Client: An isoleucine sits in a surface loop of my target, a bacterial cytochrome c domain-containing protein. How does my 64-residue minibinder meet it?

The target: MPKTNKNIGSKNSRIWIAWIFVITLFGGYLYQQGSSPLKALANAPSPAEIEQGKKLFAQNCSSCHGVEGVGQNPESPNGGMLAEGGYLAPALNGTGHAWHHPNSVLFKTIKHGSIASDSSMRAFSNSLSDKEIVMIIHYFKSLWPDPIREKHSNLNKEEV

The starting binder: SDEEILRILERMERTLRRMLQYMESKPSGALSREEYALYEALAEARIAVIDAAEEVAERIRRAR

This is the structural model for those sequences.
């Protein structure tokens, strides 16, 4: 359809069209703001989200964090700084200290990288969407024993 | 009393939470090794305080 509706005498119709685009773009922006990753992490995941998170974990995380999040060294599940420099990737299956951190920190660490200056946990913001990061977190939380998951849920309630 | 201890533990938890939130607000890579070790120690301390508060709260409930 031609975009030749430049009729100055019909300026109300062009103004209405412009406002419709502004409202649509602003409404889309507000919708994305309302779909915050933290709200998504507070909700129970579907089985499909867990399965997709498992695939994403295998592709992006397991080379450092181990298959099923057992850690780079399962006998040292807390991971952490190595004496010679570098970083041992912790377990994400509930045996390490990852569950001590709230959803906001788990999400920020994957998206933006660790706050530690010499960590090898780099940012994934250029290769993973917010929804994919949420699905990864839902997956590894599904590996946690029920008491640990419940305690972590209570810890996140203190964040609001 | 157990009620007084619980209130103190709850205040300790809030203080630790605020300290952790301050450190967590920093950009990626901002913490030195020593600063990150402190951050992890404070996170662990917060969990220990929560555990103690839950134990005291359970003692109060049993005594009712």
């Amino acid at each position: 359809m031609p975009k030749t509706n430049k009729n100055i005498g019909s300026k109300n119709s062009r103004i209405w069209i412009a406002w419709i685009f502004v409202i649509t773009l602003f409404g889309g922006y507000l919708y994305q703001q309302g779909s915050s990753p933290l709200k998504a992490l507070a909700n129970a995941p579907s089985p499909a989200e867990i399965e997709q998170g498992k695939k994403l974990f295998a592709q992006n995380c397991s080379s450092c964090h181990g298959v099923e999040g057992v850690g780079q060294n399962p006998e040292s599940p807390n991971g952490g700084m190595l004496a010679e420099g570098g970083y041992l990737a912790p377990a994400l299956n509930g045996t390490g200290h990852a569950w001590h951190h709230p959803n906001s920190v788990l999400f920020k660490t994957i998206k933006h990288g660790s706050i530690a200056s010499d960590s090898s946990m780099r940012a994934f913001s250029n290769s993973l969407s917010d929804k994919e990061i949420v699905m990864i977190i839902h997956y590894f939380k599904s590996l946690w024993p029920d008491p640990i998951r419940e305690k972590h849920s209570n810890l996140n309630k203190e964040e609001v | 009393s157990d009620e007084e201890i619980l209130r103190i533990l709850e205040r300790m938890e809030r203080t630790l939470r605020r300290m952790l939130q301050y450190m967590e607000s920093k950009p990626s890579g901002a913490l030195s090794r020593e600063e990150y070790a402190l951050y992890e120690a404070l996170a662990e301390a917060r969990i220990a305080v929560i555990d103690a508060a839950e134990e005291v709260a359970e003692r109060i409930r049993r005594a009712r």

Consultant: That is target I115. The loop between the binder's two helices pairs with its backbone, while binder L31, Y36 and Y39 lie against it. Every structure and outcome here reflects how a computational model sees the interface, and none is a laboratory measurement. Each candidate is compared with the baseline, the best binder so far.

Client: What does E40->R do in the binder's second helix?

Consultant: It makes a poorer predicted binder. Glutamate hydrogen-bonds to target H101, whereas arginine only grazes target N78. A long, positive side chain may be ill suited here.

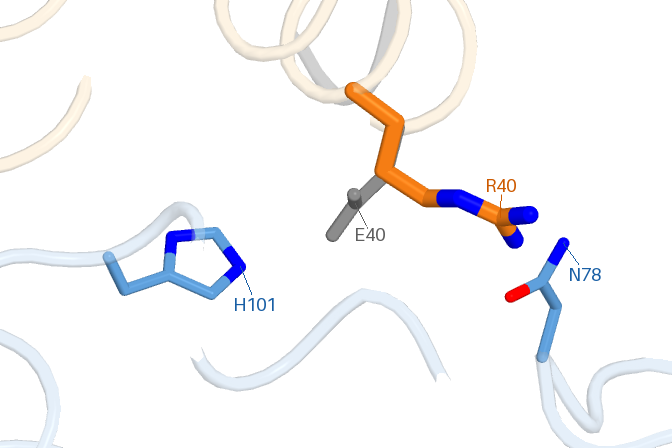
E40->R near target N78 and H101, with the old side chain gray, the new one orange and target residues blue. These views use one predicted model apiece and draw its polar contacts as dashes; some don't hold up in repeat predictions, and the text doesn't count them.

Client: And E54->D, farther along that helix?

Consultant: Predicted binding is about the same. Glutamate hardly reaches target K151 and the shorter aspartate has no steady partner, so little seems at stake.

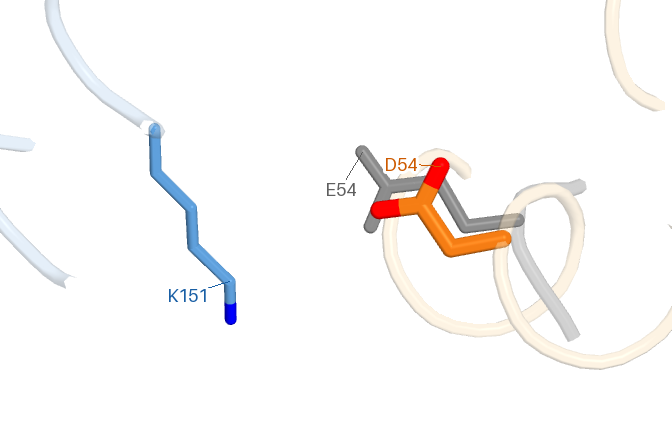
E54->D beside target K151.

Client: What about Y36->H, early in the second helix?

Consultant: The predicted effect is neutral. Tyrosine rests against target M81, I115 and A116; histidine keeps only A116. Gains elsewhere, including binder I47 against target L155, may offset the losses.

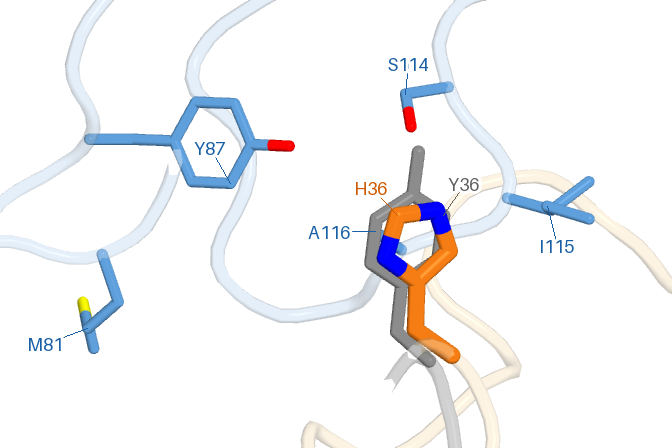
Y36->H with target M81, Y87, I115 and A116.

Client: Suppose the binder loop takes S28->H and L31->N.

Consultant: That candidate is expected to be a weaker binder. Position 28 trades hydrogen bonds to the backbone of target H112 and G113 for one to S114. Asparagine preserves leucine's backbone pairing, but binder K26 and R33 lose bonds to target K108 and L82. Neither mutation can be blamed alone.

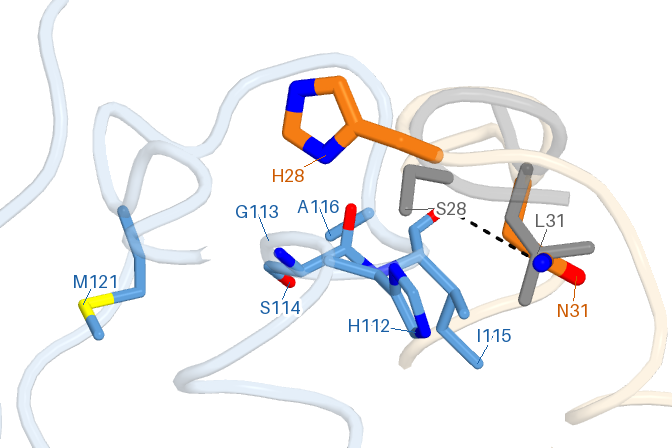
S28->H and L31->N along target H112 through A116.

Client: How does R17->K fare in the first helix?

Consultant: Expected binding is essentially unchanged. Lysine gives up arginine's packing and backbone hydrogen bond with target E158 but retains the salt bridge, which may suffice in this baseline.

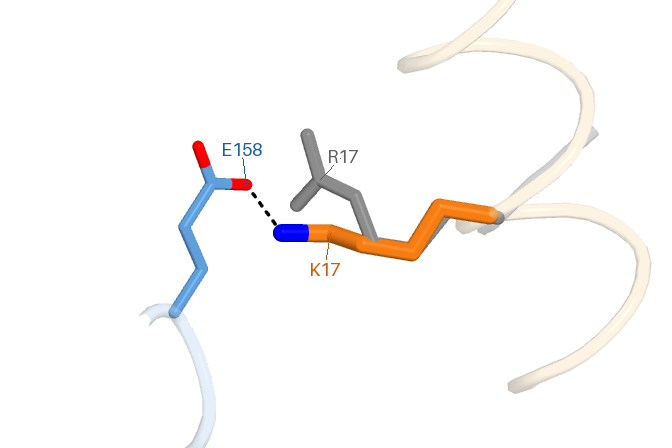
R17->K beside target E158.

Client: What about S28->A in the loop with E44->P in the second helix?

Consultant: This is a better predicted binder and becomes the baseline. Alanine nestles against target G113, replacing serine's hydrogen bonds. Position 44 only skims target H97 and H100 either way, and binder R17 loses its salt bridge. These contacts don't explain the gain, and neither mutation is isolated.

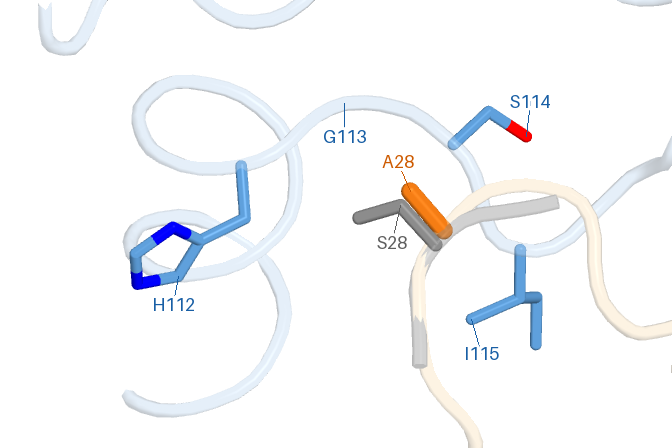
S28->A with target H112, G113, S114 and I115.

Client: From there, what if R17->Y and R33->F put a ring on each helix?

Consultant: The predicted effect is negative. The rings still touch target E158 and M81, respectively, but the arginines' hydrogen bonds disappear, along with the salt bridge to target D118. Packing alone apparently cannot replace those polar links.

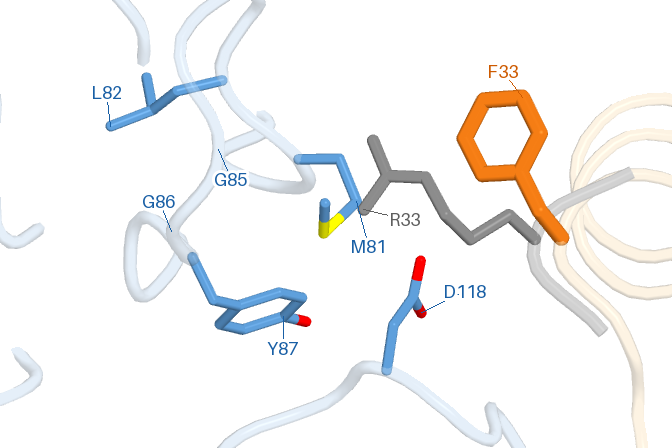
R33->F near target M81, L82 and D118.

Client: And E13->A in the first helix?

Consultant: It is expected to be a stronger binder, so the mutation joins the baseline. Glutamate sits near target E158, another negative charge, and alanine probably relieves that repulsion without making a steady contact itself. Binder R17 also shifts, leaving the backbone of target E158 to rest on P102 and form a salt bridge with E159.

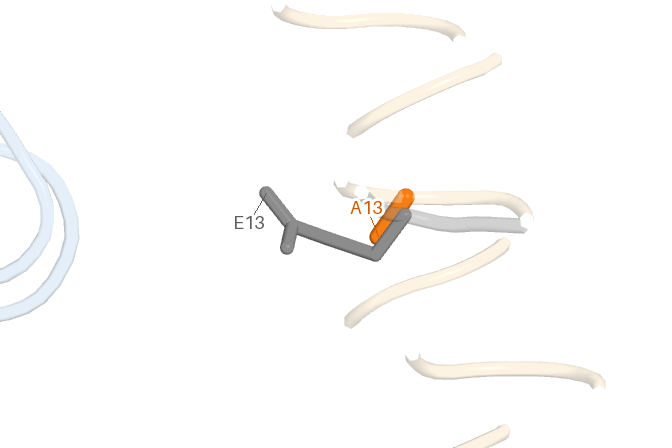
E13->A, with no target residue close enough to draw.

Client: What happens with M23->F, late in that helix?

Consultant: Predicted binding holds level. Both side chains merely brush target I115, so the ring appears to add no useful packing.

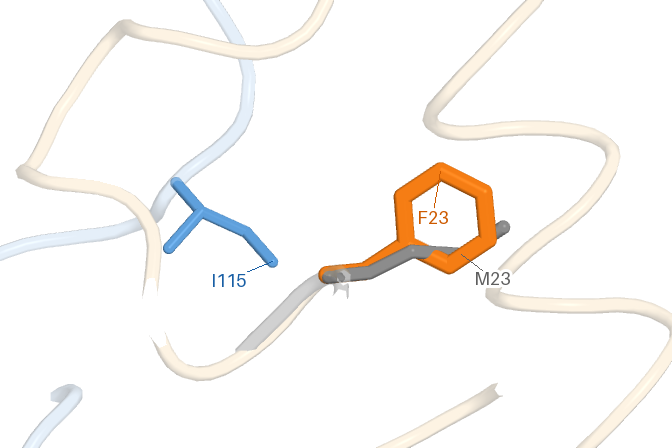
M23->F near target I115.

Client: Back on the second helix, what about Y36->N?

Consultant: That gives a poorer predicted binder. In this baseline tyrosine lies against target Y87, I115 and A116, while asparagine reaches only A116, and binder R33 loses its bond to target L82. Histidine has similar losses without a penalty, so a ring may matter, though the baselines differ.

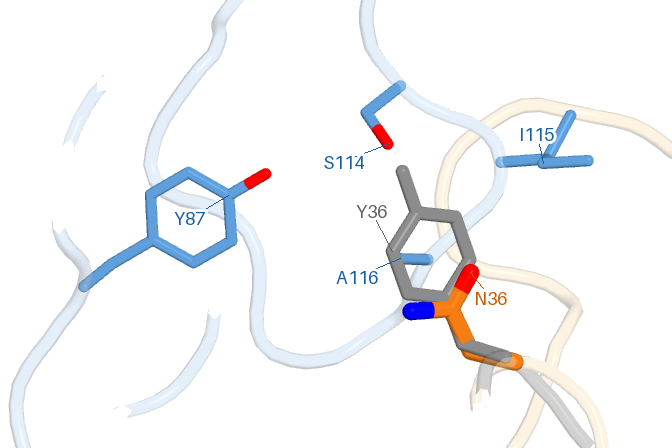
Y36->N with target Y87, I115 and A116.

Client: How does R17->K do on the current baseline?

Consultant: Here the predicted effect is negative. Lysine bonds to the backbone of target E158 and touches E159, but lacks arginine's P102 packing and E159 salt bridge. The same mutation plausibly costs more now because the charge pairing no longer survives it.

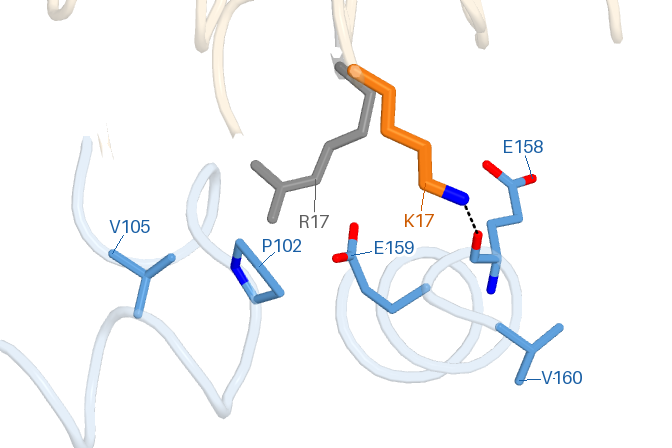
R17->K among target P102, V105, E158 and E159.

Client: And R17->Q together with A28->E in the loop?

Consultant: This candidate is expected to be a far weaker binder. Glutamine exchanges the contacts with target P102 and E159 for a bond to the E158 backbone. Glutamate presses against target G113, where backbone carbonyls may disfavor a negative charge. Either mutation could account for much of the drop.

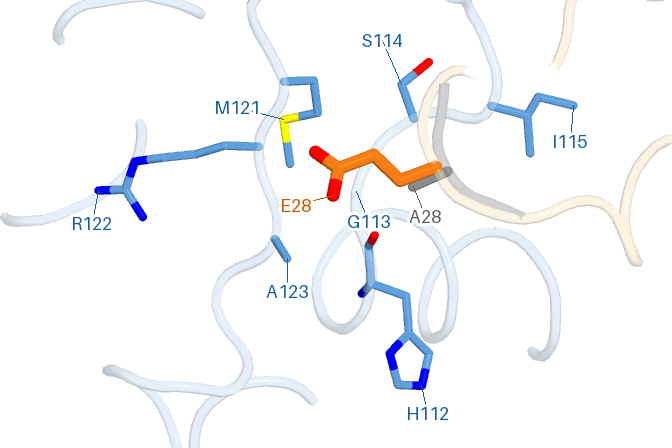
A28->E near target H112, G113, S114 and I115.

Client: What does A30->P do in the same loop?

Consultant: The result is a poorer predicted binder. Alanine makes a backbone hydrogen bond with target I115; proline, which has no amide hydrogen, loses it and leans on target S117. Binder E24 and K26 also let go of target K108, suggesting that the loop is displaced.

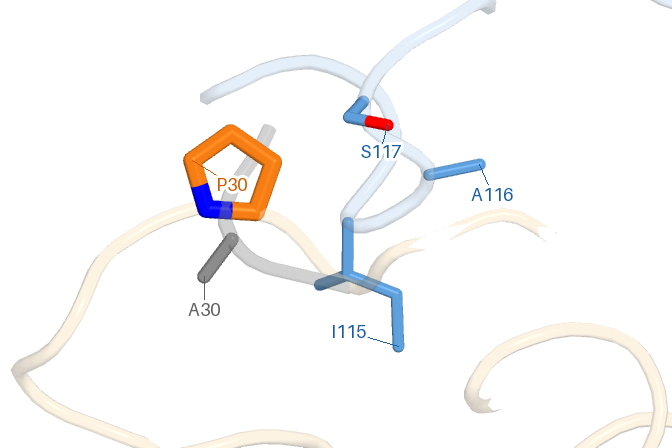
A30->P beside target I115, A116 and S117.

Client: How about A30->G there, with E40->M in the second helix?

Consultant: No real change in binding is predicted. Glycine preserves the backbone bond to target I115, consistent with the main chain mattering most there. In this setting, neither glutamate nor methionine at position 40 has a lasting partner.

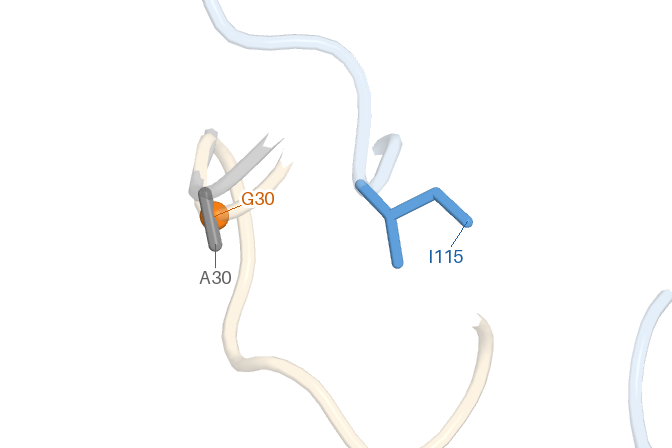
A30->G beside target I115.

Client: What about R33->T and I47->L, both in the second helix?

Consultant: Together their predicted effect is negative. Threonine hydrogen-bonds to target D118 but forfeits arginine's salt bridge and its reach to target M81 and L82. Leucine keeps isoleucine's contacts with target W99, H100 and L155, making position 33 the likelier cause, though it isn't isolated.

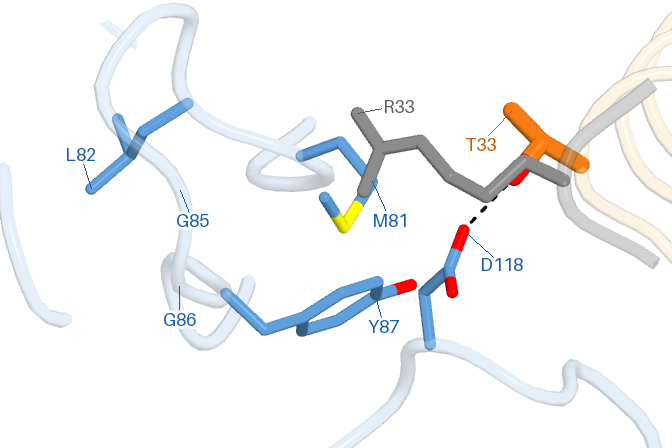
R33->T near target M81, L82 and D118.

Client: And Y36->I with Y39->L, a helical turn apart?

Consultant: Expect a weaker binder. Isoleucine retains only target A116, while leucine scarcely reaches target H101 and I115 and cannot make tyrosine's hydrogen bond to H101. The smaller aliphatic pair seems unable to cover the same surface.

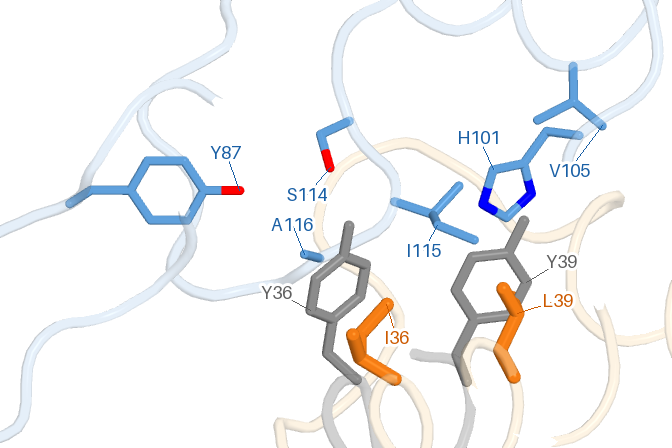
Y36->I and Y39->L with target Y87, H101, I115 and A116.

Client: What comes of R17->Q with Q21->H in the first helix?

Consultant: They yield a poorer predicted binder. Position 17 loses its packing against target P102 and its salt bridge to E159, while position 21 loses just a glancing touch of E159. Arginine's removal probably matters more.

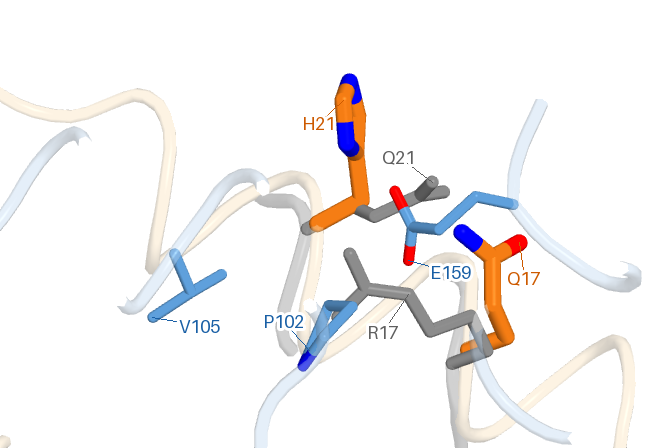
R17->Q and Q21->H near target P102, V105 and E159.

Client: Which design comes out best overall?

Consultant: The one carrying E13->A, S28->A and E44->P. It is a better predicted binder than the start, with a confidently modelled interface.

Its sequence: SDEEILRILERMARTLRRMLQYMESKPAGALSREEYALYEALAPARIAVIDAAEEVAERIRRAR

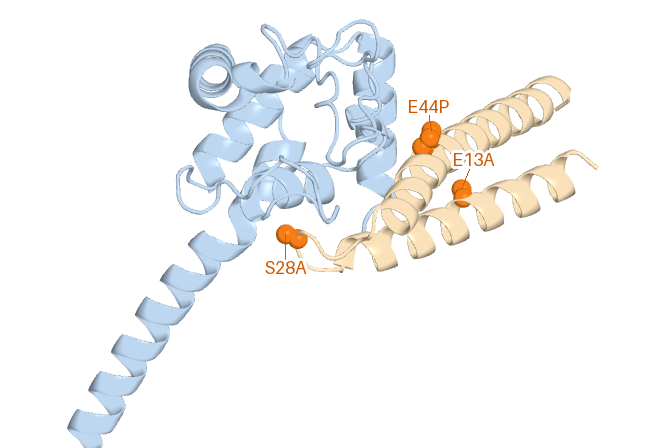
The final complex, with the target pale blue, the binder pale orange and side chains that differ from the start as orange spheres.

Client: So what does this target want from a binder?

Consultant: The predictions favor a loop whose residues 29 to 31 pair with the backbone of target S114, I115 and S117, with small side chains at binder positions 28 and 30. Beside it, they favor a ring at binder position 36 and a tyrosine at 39 that reaches target H101.

Arginines suit binder positions 17 and 33, where they combine packing with salt bridges to target E159 and D118. The modelled interface also has hydrophobic binder I47 against target W99, H100 and L155, and binder D51 paired with target K151, though neither contribution is isolated.

The predictions argue against an acid at binder position 13 near target E158, proline at 30, asparagine at 36 and arginine at 40. Bulky or acidic residues at 28 also look unfavorable, although that evidence comes only from paired mutations.